The target is an osmotin thaumatin-like protein from Ceratobasidiaceae: MHFFIATTISALVLLASGAQAGHTITLRNNCGWGVGLRVDNYSGSPYTGAARVDVPAKSSKSVVVPDGWDGRVCDVTGSGSCANNCYGACSMAEFNMNSGGLNWYDISNILSYTVPQQISSSCGSVTCTSAGCPCNQAYRPGDTSGTCGGTGPVDQAVRACGSNDFTITYCP

The starting binder is a 116-residue nanobody: QLQLVESGGGLVQAGGSMRLSCAASGTIDGYIMGWHRQAPGKQRELVAKIIGTIIDYDDSVKGRFTISRDNTKNTVYLQMNSLKVEDTAVYYCAAFIFRPGRQTYWGQGTQVTVSS

The predicted pose of the binder on its target:
């Protein structure tokens, strides 16, 4: 290691202190309006970036969450009960990274449908563009029993992928 | 990891009222919080559940029981009115989320005994 590397630890090496490769979540806004988003930690390795992310109409931004992150990206465009955390009446994308060696994700509209969205990975996608979307694509408003009647060990709207990176498309 | 502690149970006469509390050791934001009960010789059954503004009651308690939550105190309540002998059970607080790998967290239970 070169002598000046000790001085550059803050610039070059500190980002390598996380778990294995982080996860890039691309936030693609295809809506005709700006989407306000909140990134909330639920458990596991915490995301420490900006909690509020505003994505202008027809644009994209991204966040990097750590491996082992258990958290949510929720729609706060209209303010309301999700303004301070992702617990409330808004659409959300939920993630549980590196649980049992897979990255788990779903769309949840249990408390409210507020924005059409799609979550995509190299393994496929889930898409919900209305409150009445198919039960295998999202937790729909009022679903406290598990998607499609909660008939198995994993709810039908939940997906898993070994690939690290995801895209959330609003107004897909 | 999330610890749940129930309180407020005891003996009450039929027609009376009782309020149960469930204190959580951390945030209950994002959890579906519920009350379950187990009568002697029966399986544990759901009584009520709440997430945000969505509330669901078992038919046997509708109109008599009210579930509520105070997220600033990480506490869930069950107000039980017009109690019947059939409501006699151990009442358990529960916290769960529909996700793969999620565990339901249970309290230790509090006894409610309704006498005639």
């Amino acid at each position: 290691m070169h002598f000046f590397i000790a001085t550059t630890i803050s610039a070059l090496v500190l980002l390598a202190s996380g778990a294995q490769a982080g996860h890039t979540i691309t936030l693609r806004n295809n809506c005709g309006w700006g989407v306000g988003l909140r990134v909330d930690n639920y458990s596991g390795s915490p995301y420490t970036g900006a909690a509020r992310v505003d994505v202008p109409a027809k644009s994209s931004k991204s966040v990097v969450v750590p491996d082992g992150w258990d958290g949510r990206v929720c729609d706060v465009t209209g303010s309301g009960s999700c303004a301070n955390n992702c617990y409330g009446a808004c659409s959300m994308a939920e993630f549980n990274m590196n649980s049992g060696g897979l990255n788990w994700y779903d769309i949840s509209n249990i408390l409210s449908y507020t924005v059409p969205q799609q979550i995509s990975s190299s393994c496929g996608s889930v898409t919900c563009t209305s409150a009445g979307c198919p039960c295998n694509q999202a937790y729909r408003p009022g679903d406290t029993s598990g998607t499609c009647g909660g008939t198995g060990p994993v709810d039908q709207a939940v997906r898993a992928c070994g690939s690290n990176d995801f895209t959330i498309t609003y107004c897909p | 990891q999330l610890q749940l502690v129930e309180s407020g149970g005891g003996l009450v006469q039929a027609g009376g009222s009782m309020r149960l509390s469930c204190a959580a050791s951390g945030t209950i934001d994002g959890y579906i919080m519920g009350w379950h009960r187990q009568a002697p010789g029966k399986q544990r059954e759901l009584v009520a559940k709440i997430i945000g503004t969505i509330i669901d009651y078992d038919d046997s308690v509708k109109g008599r029981f009210t579930i509520s939550r105070d997220n600033t105190k990480n506490t869930v309540y069950l107000q039980m009115n017009s109690l019947k002998v059939e409501d006699t059970a151990v009442y358990y607080c529960a916290a769960f989320i529909f996700r793969p790998g999620r565990q339901t967290y249970w309290g230790q239970g509090t006894q409610v005994t309704v006498s005639s």

The site spans several strands and neighboring loops. The nanobody's CDR1 and CDR2 meet target Y87, with CDR2 also reaching I110, L111 and T144. CDR3 lies against the target's aromatic Y42, W104 and Y139 and acidic D70 and E94.

All structures and outcomes here are computed, and none has been confirmed by experiment. Substitutions are always in the binder, and numbering runs sequentially along each chain, without an antibody scheme. Each trial builds on the current lead, initially the starting design.

## Trial 1: All three CDRs

G30D + G52A + I97K comes out behind in the prediction. Beforehand, binder G30 grazes the target, G52 makes a backbone hydrogen bond to target Y87, and I97 rests on target Y42. The variant cannot be placed reliably, so contacts do not explain the setback.

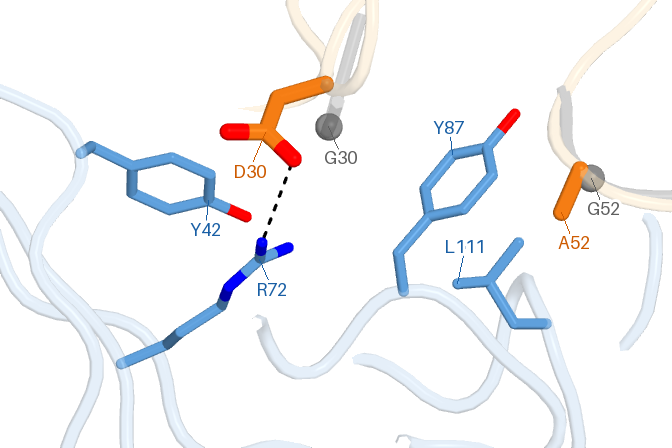
G30D and G52A near target Y42, R72 and Y87, with old side chains gray, new ones orange and target residues blue. Each close-up shows one of several predicted models, with close polar atoms joined by dashes; the text follows the consensus of the predictions, so the two can differ.

## Trial 2: Positions 31, 49 and 102

Y31F + K49L + R102Y is expected to hurt. Leucine cannot make the hydrogen bonds that binder K49 offers target T144, while Y31 and R102 have little contact to lose. That makes K49L a suspect, though no dependable pose supports the inference.

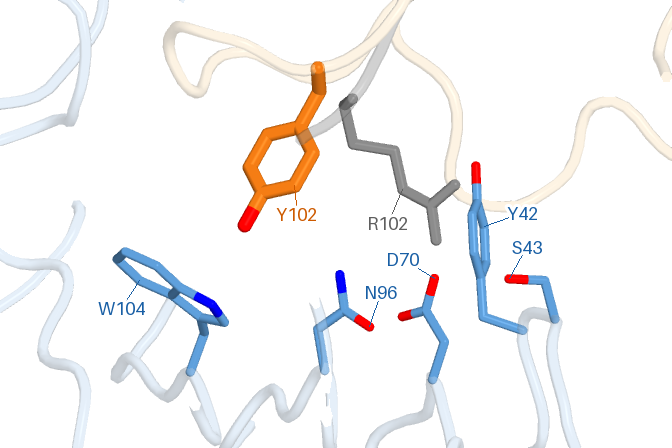
R102Y overlaid on the earlier pose, near target Y42, D70 and W104.

## Trial 3: Positions 29, 54 and 98

D29F + I54V + F98W falls behind in the prediction. It removes a hydrogen-bond partner for target N85, shortens the side chain against target I110 and L111, and enlarges the ring beside target Y139. Placement is too uncertain to tell which matters.

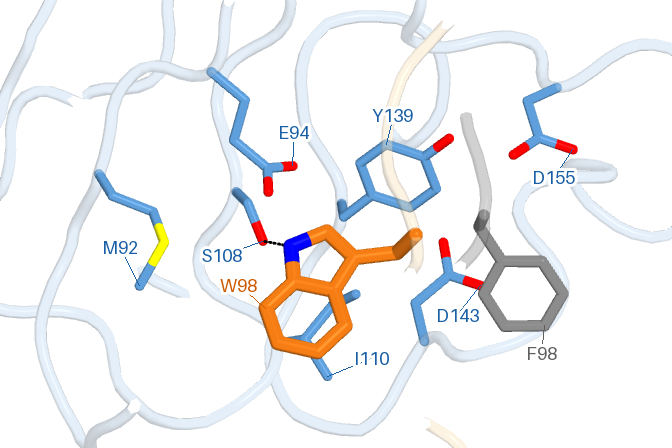
F98W among target E94, I110 and Y139.

## Trial 4: Positions 54, 98 and 100

I54L + F98P + P100G comes out about level and is not kept. Binder L54 adds target G142 to its contacts, but P98 retains only target Y139, and G100 gives up proline's packing against target W104 and V158. A new hydrogen bond from binder R102 to target G150 may help offset the losses.

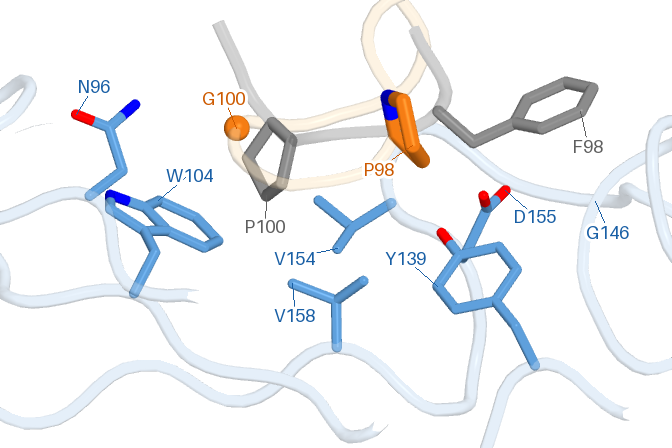
F98P and P100G beside target W104, Y139 and V158.

## Trial 5: Positions 49, 97 and 99

The prediction puts K49T + I97M + R99H behind. It replaces both the lysine that bonds to target T144 and the arginine that forms salt bridges with target D70 and E94. The shorter replacements may not reach these partners, but there is no trustworthy pose to check.

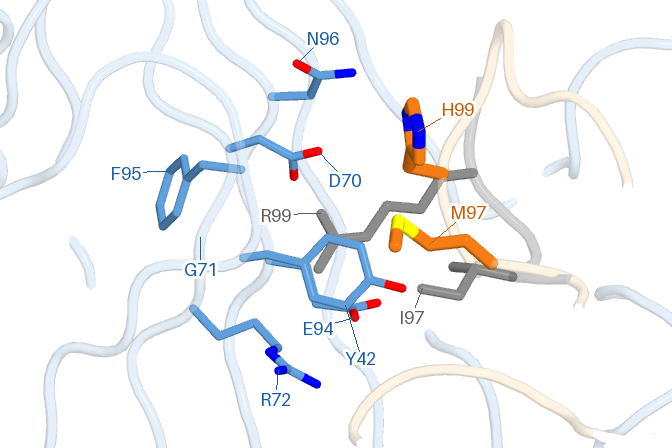
R99H and I97M overlaid on the earlier pose, with target Y42, D70, R72 and E94.

## Trial 6: Positions 32, 99 and 101

I32Q + R99G + G101I comes out ahead and becomes the current lead. Binder I101 packs against target N96, S99 and W104, where glycine made no lasting contact, and Q32 brushes target T144. Removing R99 sacrifices its salt bridges but also takes a positive charge away from target R72. Binder P100 now settles against target E94 and F95, perhaps because glycine leaves room.

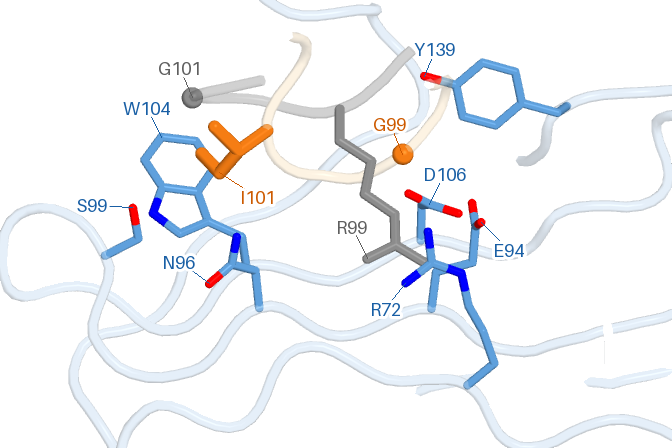
R99G and G101I with target R72, E94, N96 and W104.

## Trial 7: Position 102

R102N alone is expected to hurt badly. In the current lead, binder R102 lies against target D155 and forms a salt bridge with it. Asparagine is shorter and neutral, and the variant has no reliable pose, suggesting that reach or charge matters here.

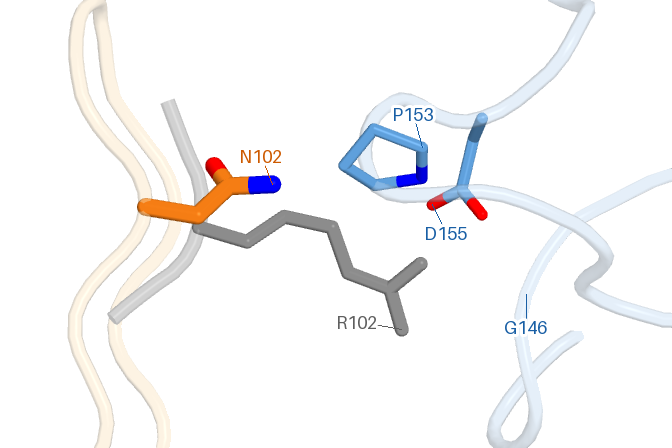
R102N overlaid on the earlier pose, near target P153 and D155.

## Trial 8: Positions 30, 97 and 98

G30V + I97K + F98L moves ahead in the prediction and is carried forward. Binder V30 adds packing against target Y42 and R72, while L98 keeps phenylalanine's contact with target Y139 and T144. Binder K97 still rests on Y42 and adds a salt bridge to target E94. I97K also appeared in trial 1, and may fit better now that R99 no longer claims that acid.

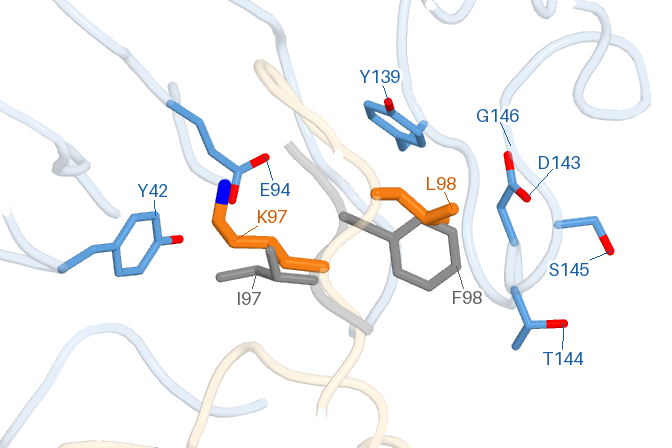
F98L and I97K beside target Y42, E94, Y139 and T144.

## Trial 9: Position 54 and CDR3

I54L + L98Y + I101L + R102K lands far behind, with no credible placement. It reshapes side chains that meet target T144, Y139 and W104, and swaps the arginine paired with target D155 for lysine. Preserving charge is not enough in this combination, though the cause remains unclear.

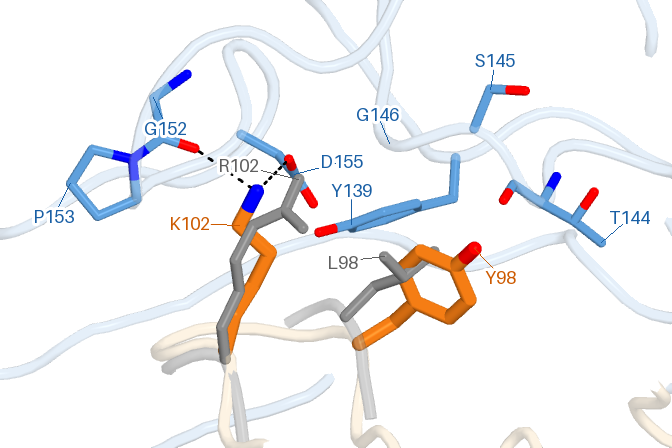
L98Y and R102K near target Y139, T144 and D155.

## Trial 10: CDR2 and CDR3

G52D + I54L + I101E + R102Q is expected to hurt severely. Acids replace the glycine at target Y87 and the isoleucine at target W104, and target D155 loses its positive partner. A more negative binder may suit this partly acidic site poorly, but the new pose is unresolved.

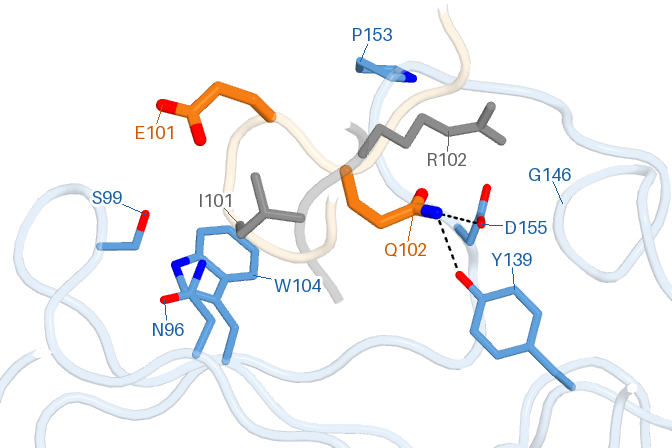
R102Q and I101E with target N96, W104 and D155.

## Trial 11: Position 51

I51L comes out ahead and joins the current lead. Its packing moves from target I110 to L111. The two side chains are equal in size, so leucine's more distant branch point probably fits this hydrophobic patch better.

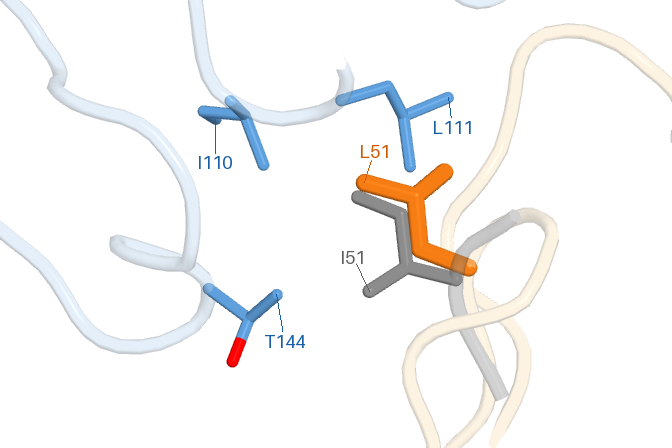
I51L beside target I110, L111 and T144.

## Trial 12: CDR1

D29I + V30D + Q32I is expected to help, and all three substitutions stay. Binder I29 offers target Y87 a nonpolar neighbor in place of an acid. D30 keeps valine's contact with target Y42 and forms a salt bridge to target R72, despite the like charge of nearby target D40. The restored binder I32 trades a hydrogen bond to target T144 for packing.

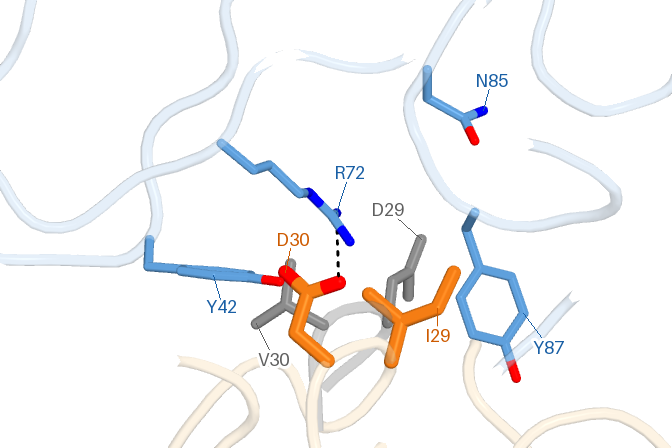
V30D and D29I near target Y42, R72 and Y87.

## Trial 13: Positions 29, 51, 100 and 101

I29F + L51M + P100L + I101Q drops far behind in the prediction. Binder F29 and L100 keep most of their predecessors' partners, but M51 only skims the target I110 and L111 that leucine covered. Q101 leaves target N96 and W104 to hydrogen-bond with target D70. The whole pose shifts, so no single substitution can be blamed.

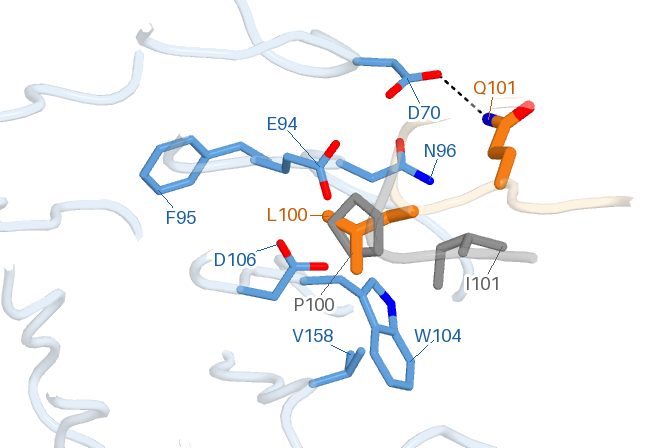
P100L and I101Q among target D70, E94, N96 and W104.

## Trial 14: Positions 52, 56, 96 and 103

G52A + D56E + F96L + Q103P comes out ahead and takes over as the current lead. Binder G52 had lost steady contact, whereas A52 packs against target Y87 and makes a backbone hydrogen bond to it. E56 preserves aspartate's hydrogen bond to target T144. Binder positions 96 and 103 have no stable target contact before or after, so any contribution is probably indirect. Binder R102 leaves target D155 and meets Y139.

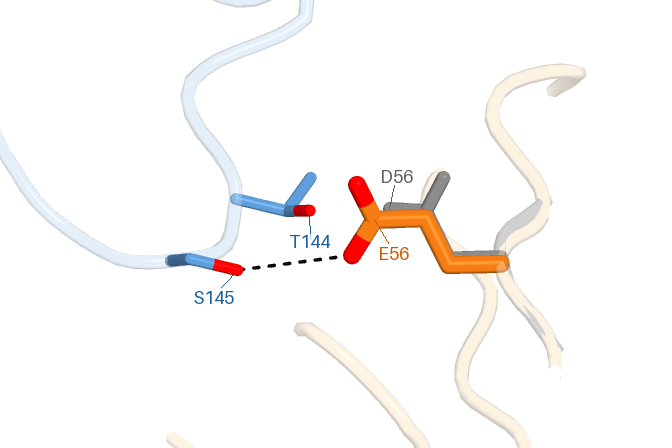
D56E next to target T144 and S145.

## Trial 15: Positions 29, 51 and 101

I29L + L51V + I101L is expected to hurt. Both new leucines keep their target partners, Y87 for L29 and N96 and W104 for L101. The smaller V51 retains target L111 but loses I110 and T144, and binder A52 comes away from target Y87. Looser CDR2 packing is a plausible cause.

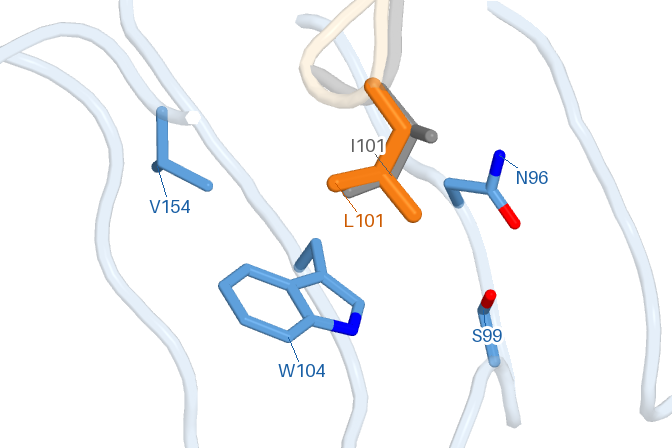
I101L beside target N96, S99 and W104.

## Trial 16: Positions 98 to 100

L98G + G99F + P100L ends up far behind, without a convincing pose. In the current lead, L98 touches target Y42, G99 makes a backbone hydrogen bond to target E94, and P100 nestles against target F95, W104 and their neighbors. Replacing glycine and proline together may distort this closely fitted turn.

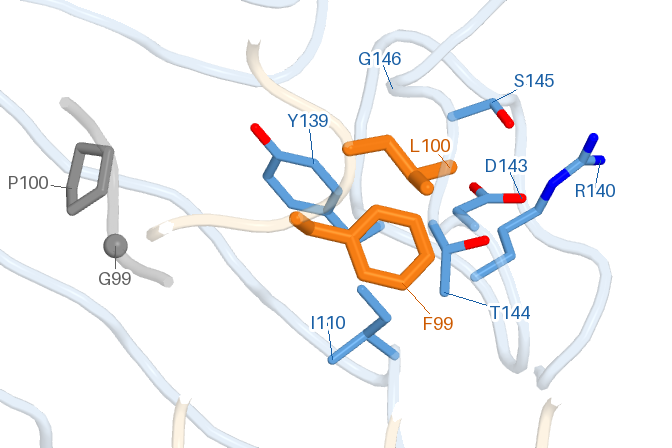
P100L and G99F overlaid on the earlier pose, with target I110, Y139 and T144.

## The best design and what the predictions favor

The design from trial 14 is the best overall, far ahead of the start and with a confidently predicted interface: QLQLVESGGGLVQAGGSMRLSCAASGTIIDYIMGWHRQAPGKQRELVAKILATIIEYDDSVKGRFTISRDNTKNTVYLQMNSLKVEDTAVYYCAALKLGPIRPTYWGQGTQVTVSS

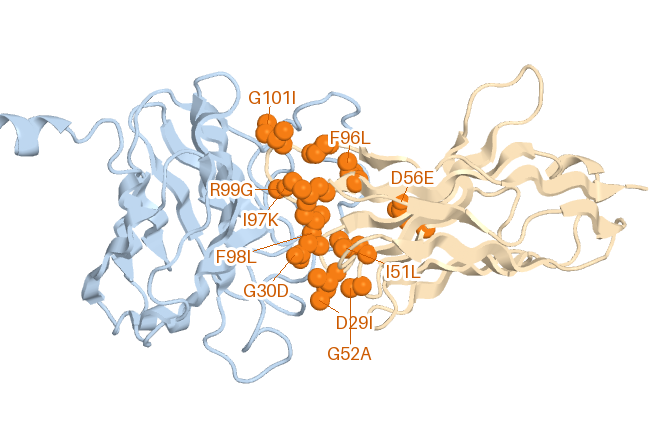
The final complex, with the target pale blue, the binder pale orange and side chains that differ from the start as orange spheres.

Its net changes are D29I + G30D + I51L + G52A + D56E + F96L + I97K + F98L + R99G + G101I + Q103P. These include every substitution from trial 1, so a set that hurts in one background can belong to the best design in another.

In CDR3, the predictions favor a compact G99 and P100 against the target strands around E94 and W104, flanked by aliphatic side chains: L98 on target Y42, and I101 on target N96 and W104. Long, positive residues at binder 97 and 102 meet the target's acids, finally D70 and E94 respectively, although the pairings vary between designs.

In CDR1 and CDR2, they favor nonpolar I29 and small A52 at target Y87, an acid at 30 facing target R72, and leucine at 51 on target I110 and L111. Binder K49 and E56 supply hydrogen bonds to target T144, while binder I32 and I54 pack around it.

Only the benefit of I51L and the cost of R102N are isolated by single substitutions. More tentatively, the predictions argue against replacing binder K49, putting polar residues at 101, swapping L51 for valine or methionine, and adding bulk to G99 and P100.